# Tuning a nanobody against lactoylglutathione lyase

A phenylalanine on a β-strand offers its flat aromatic ring to an approaching binder, with an arginine nearby on one side and a loop bearing a proline and another arginine on the other. This site belongs to our target, lactoylglutathione lyase from Bacillota.

Target sequence: MNLCWITLNVKNMQESLKFYNELLGIKIFRKFSPRPGVDIAMLGEEGNPKIELICSRNNNSEIQSRGISIGFEVKSLDESMEYMKSKGIVIKRGPISPSPKVKFFFIDDPDGIEIQIVENR

Starting nanobody: QVQLAETGGGLVQPGGARTLSCAASESVSNLYLSGWYRQAPGKPRELVAEIWRSGNIGYGDSLKGRFTISRDNAANTVNLQMNNLAPEDTALYYCNALLLKDEGAERYWGQGTQVTVSS

Structure prediction before any mutation:
Amino acid sequence: MNLCWITLNVKNMQESLKFYNELLGIKIFRKFSPRPGVDIAMLGEEGNPKIELICSRNNNSEIQSRGISIGFEVKSLDESMEYMKSKGIVIKRGPISPSPKVKFFFIDDPDGIEIQIVENR
Amino acid sequence: QVQLAETGGGLVQPGGARTLSCAASESVSNLYLSGWYRQAPGKPRELVAEIWRSGNIGYGDSLKGRFTISRDNAANTVNLQMNNLAPEDTALYYCNALLLKDEGAERYWGQGTQVTVSS
Repeated sequence: MNLCWITLNVKNMQESLKFYNELLGIKIFRKFSPRPGVDIAMLGEEGNPKIELICSRNNNSEIQSRGISIGFEVKSLDESMEYMKSKGIVIKRGPISPSPKVKFFFIDDPDGIEIQIVENR
Repeated sequence: QVQLAETGGGLVQPGGARTLSCAASESVSNLYLSGWYRQAPGKPRELVAEIWRSGNIGYGDSLKGRFTISRDNAANTVNLQMNNLAPEDTALYYCNALLLKDEGAERYWGQGTQVTVSS
């Protein structure tokens, strides 16, 4: 059994792509519309787990993500924090370092899903 | 290159029930999206029911409760159970599948099976 994707039901595909593709630099692997009113984007490298974004025009519900945090690894946490600040992204929490080998901070995606930016040494 | 074959159509009395089956040449558990559409004479083709690879199910407007979609992995079919059929359900019913390919997706259709509701 292997993790293959995480599905996010998002309110606005353009805003989510600005966040995951443009801001975080995650490659768009696949985009299509299975039917009118539904748009799908899959982000990540071939052979790796994907973030699947689904935007449906009939989706008016609030995103429920309590207890979920999606982690992305970076080479330099300090550079990433400066980058987020330069782009007007609010640092929700952190930096936090529970050990000398790990530090991270948190931001929110456009739908309020918690994102953890992690440096592993 | 997914081939889809519908069975189960025919003449049905009002209030009756019928199960349509769609046999696929690809494992039904590997289809990104599969389901049933229908087209009545003079009307556009409309979604009846769909099942996503995740197992999530969607129904066309006003069809939930009367129609039920399921996958049968042992038979390798996508099935549509239709209950309490009425003349407005008379249509050509199409099996449909979406398979992920390269950087996109390809949609496949069956030939269709006729369901006619008459007294």

Every complex described here is a computer model, and every binding outcome is predicted from such models rather than measured. Numbering runs sequentially along each chain and follows no antibody scheme.

At the start, the binder's Tyr32 in CDR1 and Leu98, Leu100 and Ala105 in CDR3 gather around that ring, target Phe32. CDR2 reaches target Trp5, Arg35 and Ile40. Each step makes one or two swaps in the baseline, meaning the best design so far.

## Step 1: Leu100Tyr

In this binder, Leu100Tyr sharply reduces predicted binding. The CDR3 leucine rests against target Arg30 and Phe32, whereas the tyrosine variant cannot be placed reliably on the target. A longer, rigid ring with a polar tip may not fit the space that leucine fills, and leucine stays.

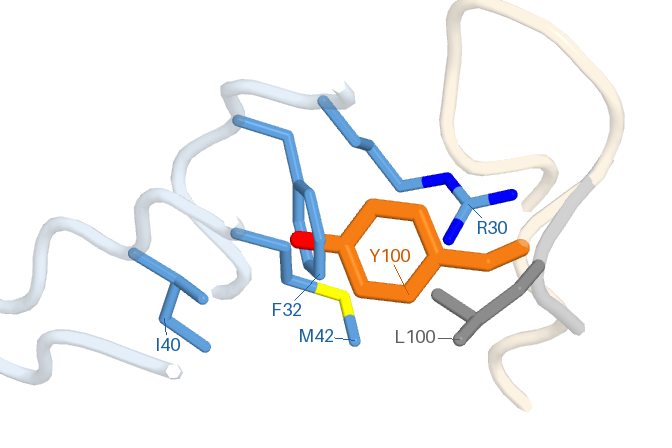
Leu100Tyr overlaid on the earlier pose, with the old side chain gray, the new one orange, and target Arg30, Phe32, Ile40 and Met42 blue. Only one of the repeated predictions is pictured each time, with dashes for its possible hydrogen bonds; a bond that most other predictions lack is treated as absent in the text.

## Step 2: Arg107Trp

If you make Arg107Trp in this binder, predicted binding to the target goes down. Arg107 in CDR3 donates a hydrogen bond to the backbone of target Pro34. The variant has no dependable docking geometry, but tryptophan's stiff ring plausibly cannot reach a carbonyl as flexible arginine does. The baseline stands.

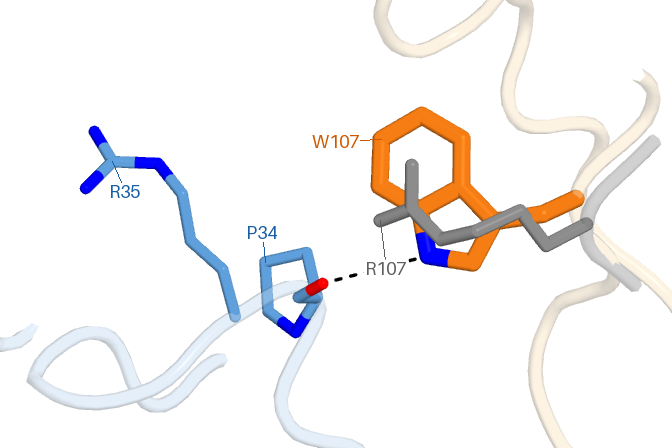
Arg107Trp beside target Pro34 and Arg35.

## Step 3: Leu100Tyr/Gly104Arg

The Leu100Tyr/Gly104Arg variant is predicted to engage the target much less strongly than the baseline does. Alongside the packing of Leu100, binder Gly104 normally makes a backbone hydrogen bond to target Arg30. With both replaced, the complex is poorly defined. Since Leu100Tyr is already very costly alone, this discarded pair says little about the arginine.

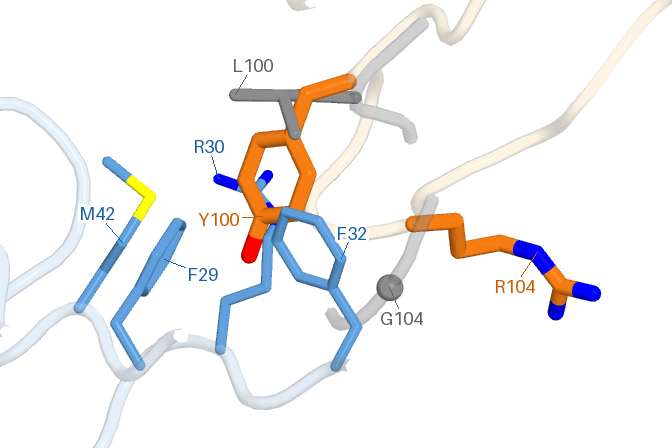
Leu100Tyr/Gly104Arg overlaid on the earlier pose, with target Phe29, Arg30, Phe32 and Met42.

## Step 4: Arg53Gln

In this binder, Arg53Gln reduces modelled binding. Arg53 in CDR2 lies against target Trp5, a pairing in which a positive guanidinium group can attract an aromatic face. Glutamine is shorter and neutral, so it probably gives up that benefit, although the variant's placement is too uncertain to check.

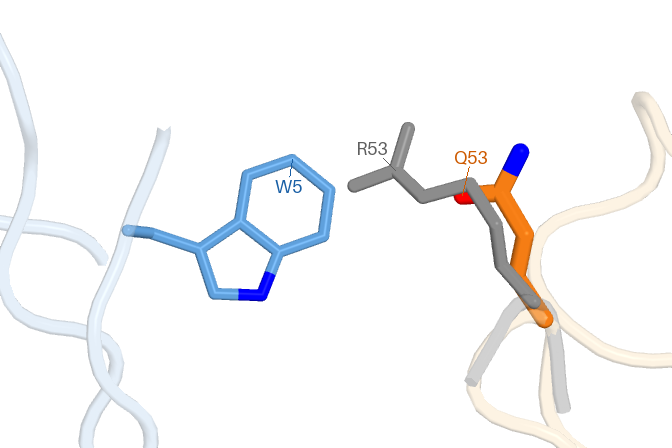
Arg53Gln next to target Trp5.

## Step 5: Arg53His

If you make Arg53His instead, computed binding also goes down. Histidine could in principle stack on target Trp5, yet no convincing arrangement emerges. Like glutamine, it is shorter than arginine and mostly uncharged, which suggests that reach, charge or both matter here. The baseline keeps Arg53.

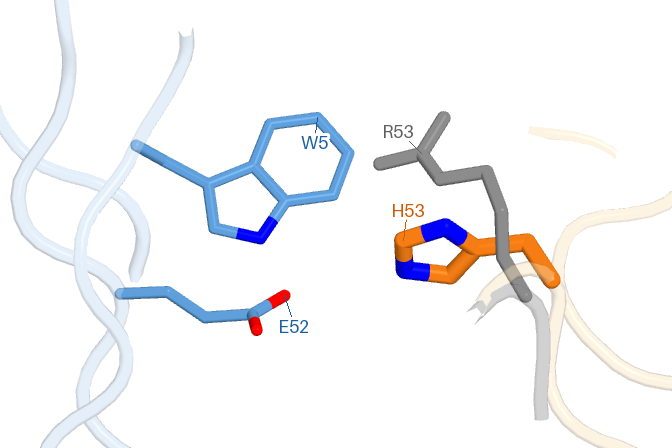
Arg53His with target Trp5 and Glu52.

## Step 6: Glu103Thr

The Glu103Thr variant is predicted to engage the target more strongly than the baseline does. The CDR3 glutamate only grazes target Phe29 and Arg30, while threonine settles against Phe29. Its methyl group likely suits the aromatic ring better than a carboxylate that prefers water. Elsewhere, binder Leu33 in CDR1 gains contact with target Pro34. Thr103 enters the baseline.

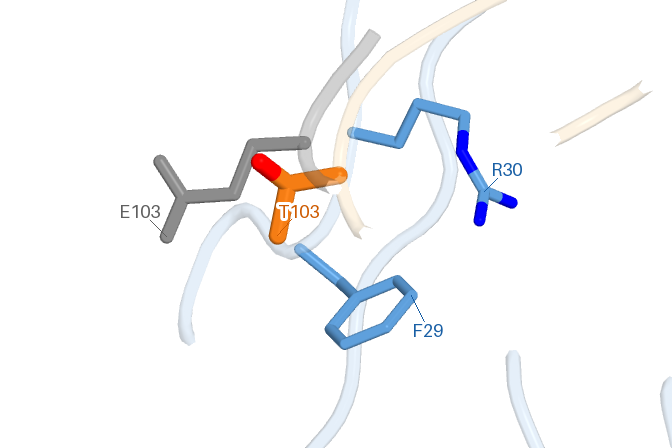
Glu103Thr beside target Phe29 and Arg30.

## Step 7: Leu100Arg/Gly104Arg

In this binder, Leu100Arg/Gly104Arg greatly reduces expected binding. Baseline Leu100 now touches target Met42 as well as Arg30 and Phe32, and Gly104 keeps its backbone bond to Arg30. The variant finds no clear seat. Two added positive charges near a target arginine, one in a greasy spot, could explain this, but neither swap is isolated. Both are dropped.

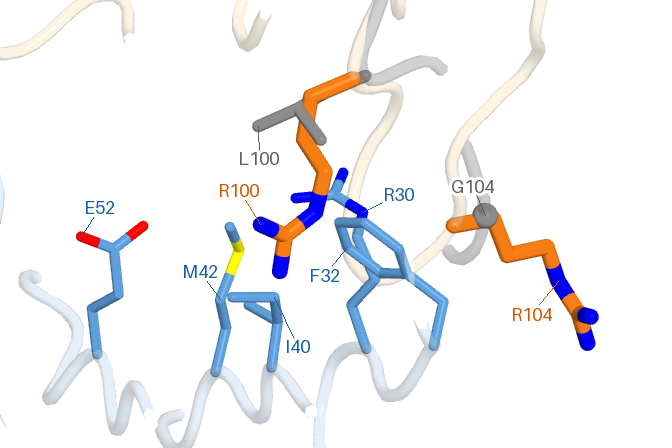
Leu100Arg/Gly104Arg overlaid on the earlier pose, with target Arg30, Phe32, Ile40, Met42 and Glu52.

## Step 8: Thr103Ser

If you make Thr103Ser, predicted binding goes down. Threonine sits against target Phe29, but serine merely brushes Phe29, Arg30 and Lys31. This is a clean comparison, because serine keeps the hydroxyl and lacks only the methyl. It supports the inference that a small nonpolar contact gives threonine its advantage over both serine and glutamate. Thr103 stays.

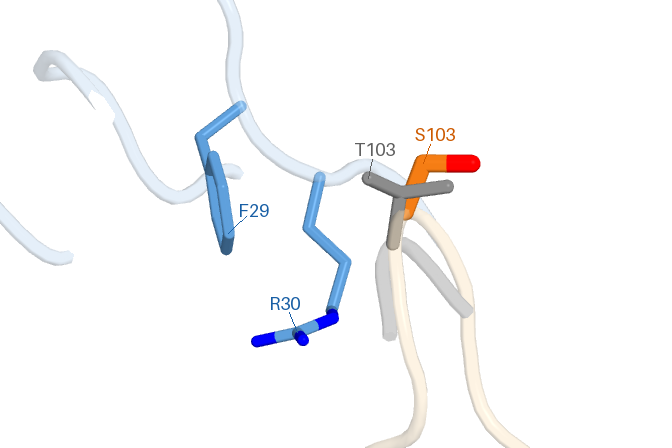
Thr103Ser beside target Phe29 and Arg30.

## Step 9: Asp102Asn/Ala105Ser

The Asp102Asn/Ala105Ser variant is expected to engage the target far less strongly than the baseline does. In CDR3, Asp102 has a backbone hydrogen bond to target Arg30, and Ala105 touches target Phe32. Both swaps look mild, yet the model no longer settles on a complex. A hydroxyl may be unwelcome against the ring, or losing a charge may disturb the loop. Neither swap is kept.

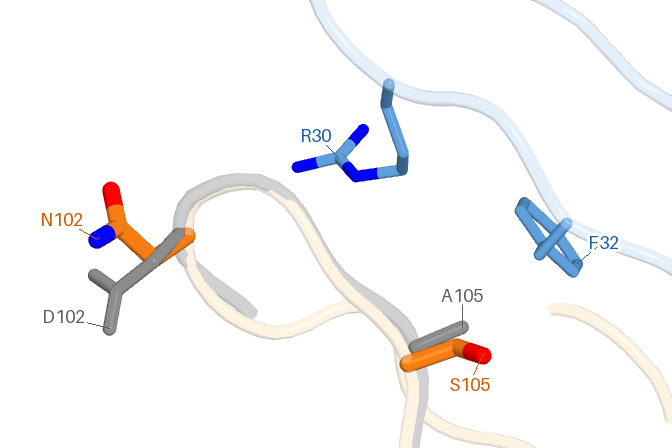
Asp102Asn/Ala105Ser with target Arg30 and Phe32.

## Step 10: Tyr32Phe/Leu100Val

In this binder, Tyr32Phe/Leu100Val reduces predicted binding by a wide margin. Binder Tyr32 leans on target Phe32 and Met42 and hydrogen-bonds to target Glu52. Phenylalanine lacks its hydroxyl, while valine shortens the reach of position 100 toward target Arg30, Phe32 and Met42. The variant's position is unresolved and either loss could be responsible, so the baseline holds.

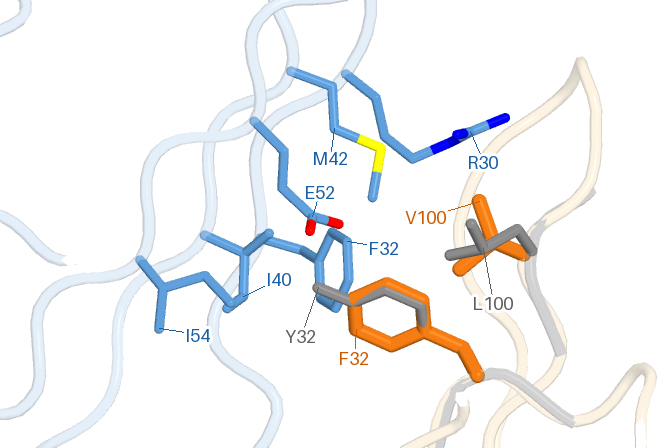
Tyr32Phe/Leu100Val overlaid on the earlier pose, with target residues including Arg30, Phe32, Met42 and Glu52.

## Step 11: Tyr32Leu/Leu33Glu

If you make Tyr32Leu/Leu33Glu, modelled binding falls steeply. Leucine cannot reproduce the tyrosine's hydrogen bond to target Glu52, and glutamate puts a charge where binder Leu33 meets the nonpolar ring of target Pro34. Both are plausible liabilities in CDR1, though there is no trustworthy structure to confirm them. The pair is set aside.

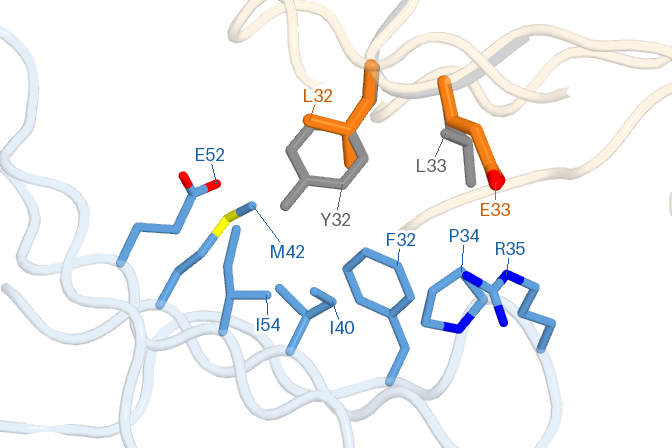
Tyr32Leu/Leu33Glu overlaid on the earlier pose, with target residues including Phe32, Pro34, Met42 and Glu52.

## Step 12: Tyr32Lys/Glu50Asp

The Tyr32Lys/Glu50Asp variant is computed to engage the target much less strongly than the baseline does. Lysine might pair with target Glu52, but it offers no ring to target Phe32 and Met42. In CDR2, Glu50 forms a salt bridge with target Arg35, and aspartate, one carbon shorter, may struggle to span that gap. No reliable binding mode appears, and the baseline is unchanged.

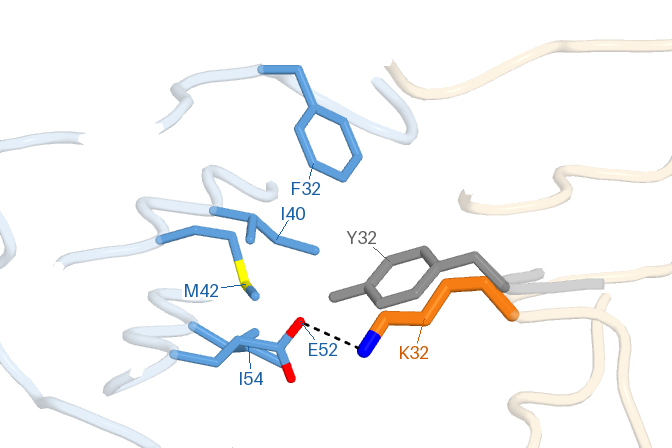
The Tyr32Lys swap among target Phe32, Ile40, Met42, Glu52 and Ile54.

## Step 13: Asp102Glu/Arg107Tyr

In this binder, Asp102Glu/Arg107Tyr severely reduces predicted binding. The original residues tie CDR3 to target Arg30 and Pro34, respectively, through hydrogen bonds involving backbone atoms. The variant's contacts cannot be read with confidence. An aromatic at position 107 recalls step 2, but the longer acid at 102 may also contribute. Neither is carried forward.

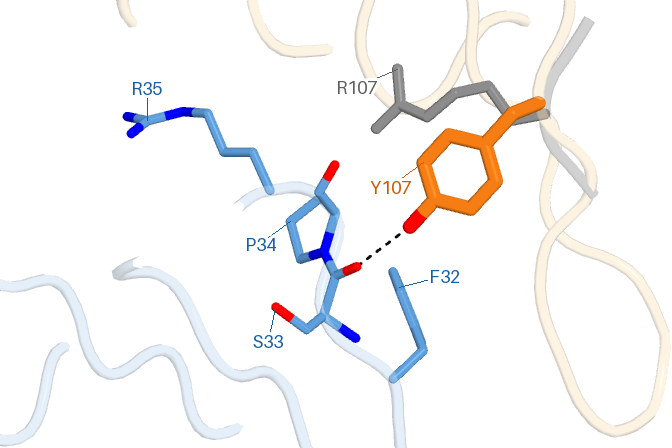
The Arg107Tyr swap beside target Phe32, Ser33, Pro34 and Arg35.

## Step 14: Leu98Ile

If you make Leu98Ile, predicted binding to the target goes up. Both side chains contact target Phe32 and Pro34, so the contacts alone do not explain the gain. Isoleucine is the same size but branches closer to the backbone, which might refine the fit or steady this part of CDR3. Ile98 joins Thr103 in the baseline.

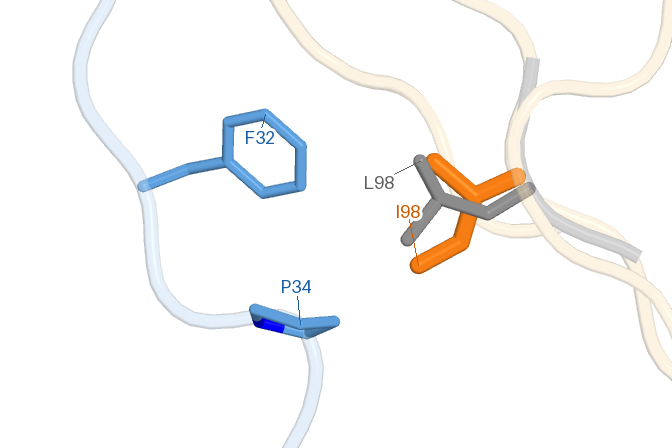
Leu98Ile against target Phe32 and Pro34.

## Step 15: Arg53Tyr/Gly104Gln

The Arg53Tyr/Gly104Gln variant is predicted to engage the target far less strongly than the baseline does. Tyr53 makes a hydrogen bond to target Glu52 in place of arginine's contact with Trp5. Gln104 only skims target Arg30, losing glycine's backbone bond, and binder Tyr32 and Leu100 both lose their packing against target Met42. A new hydrogen bond apparently cannot repay these scattered losses, and the pair is dropped.

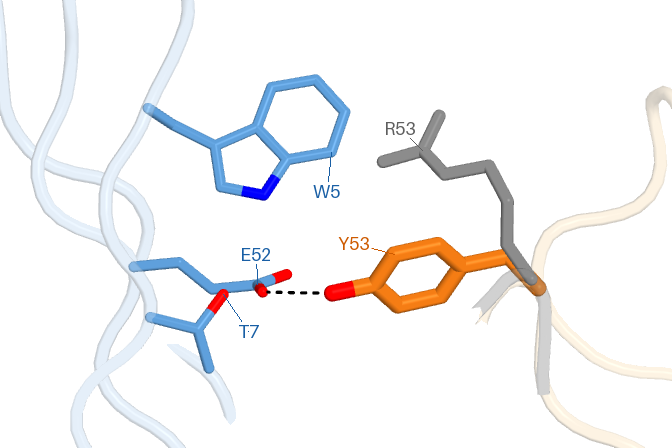
The Arg53Tyr swap with target Trp5, Thr7 and Glu52.

## Step 16: Gly58Phe/Asp102Gly

In this binder, Gly58Phe/Asp102Gly boosts predicted binding. Gly58 in CDR2 has no lasting target contact, and phenylalanine there only just reaches target Arg35. Gly102 preserves the backbone bond to target Arg30, so that bond does not need the aspartate side chain.

The clearer gains lie elsewhere: binder Glu50 now also packs along target Arg35, and binder Trp52 gains target Pro34 and Ile54. The new ring may buttress its CDR2 neighbours, or glycine may let CDR3 relax. We cannot divide the credit, and both swaps enter the baseline.

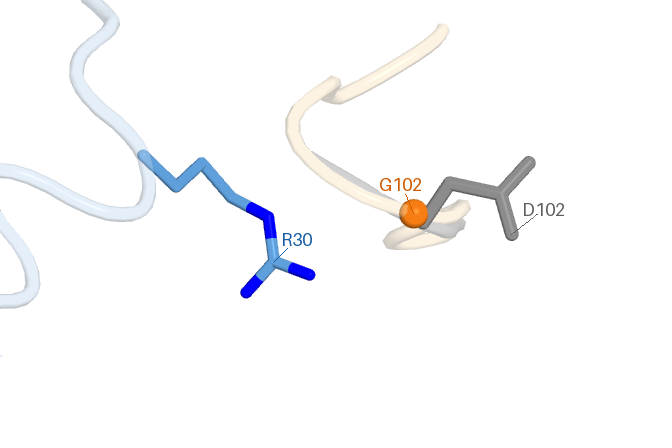
The Asp102Gly swap beside target Arg30.

## Step 17: Tyr32Trp/Glu50Leu

If you make Tyr32Trp/Glu50Leu, expected binding drops sharply. Binder Tyr32 by now nestles against target Phe32, Ile40 and Met42 while bonding to Glu52. Tryptophan is bulkier and lacks that hydroxyl, and leucine cannot keep Glu50's salt bridge with target Arg35. The variant docks without a clear orientation, which either change could explain. The baseline stands.

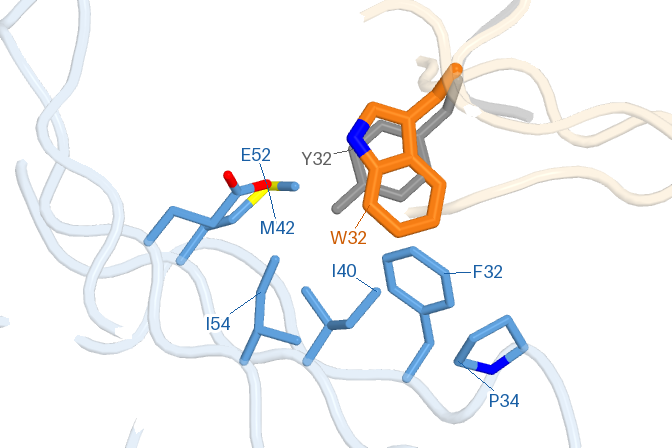
The Tyr32Trp swap overlaid on the earlier pose, with target residues including Phe32, Ile40, Met42 and Glu52.

## The resulting design: Gly58Phe/Leu98Ile/Asp102Gly/Glu103Thr

The best design overall comes from step 16. Its predicted binding is far better than that of the start, and its interface is modelled with moderate confidence.

Final sequence: QVQLAETGGGLVQPGGARTLSCAASESVSNLYLSGWYRQAPGKPRELVAEIWRSGNIFYGDSLKGRFTISRDNAANTVNLQMNNLAPEDTALYYCNAILLKGTGAERYWGQGTQVTVSS

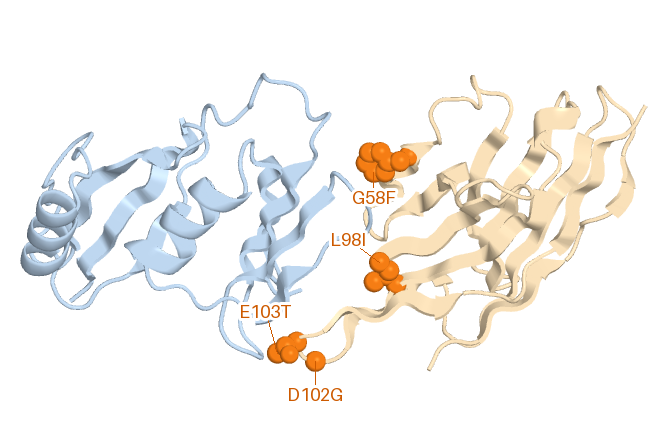
The whole final complex, with the target pale blue, the binder pale orange and the side chains that differ from the start as orange spheres.

## What this target wants from a binder

The predictions favor closely fitted, largely nonpolar packing around target Phe32, supplied by binder Tyr32, Ile98, Leu100 and Ala105. Isoleucine is preferred to leucine at 98, and leucine strongly to tyrosine at 100. Tyr32 combines a ring with a hydroxyl for target Glu52. Every variant replacing it fares much worse, though always with a second swap present.

Around this core, the models favor threonine at binder position 103 for target Phe29, arginine at 53 for target Trp5, and arginine at 107 for the backbone of target Pro34. Glycines at 102 and 104 support backbone hydrogen bonds with target Arg30. Target Arg35 takes a salt bridge from binder Glu50 and packing from framework Leu47, with binder Phe58 at the fringe. Binder Leu33 meets target Pro34, and binder Trp52, never varied, covers target Pro34, Val38, Ile40 and Ile54.

The predictions argue against adding bulk or charge to the core, shortening Arg53, putting an aromatic at 107 or removing the methyl of Thr103. More tentatively, because the evidence comes from paired swaps, they also disfavor replacing Glu50, Gly104 or Ala105. They favor changes that improve nonpolar fit while leaving the existing hydrogen bonds and salt bridge in place.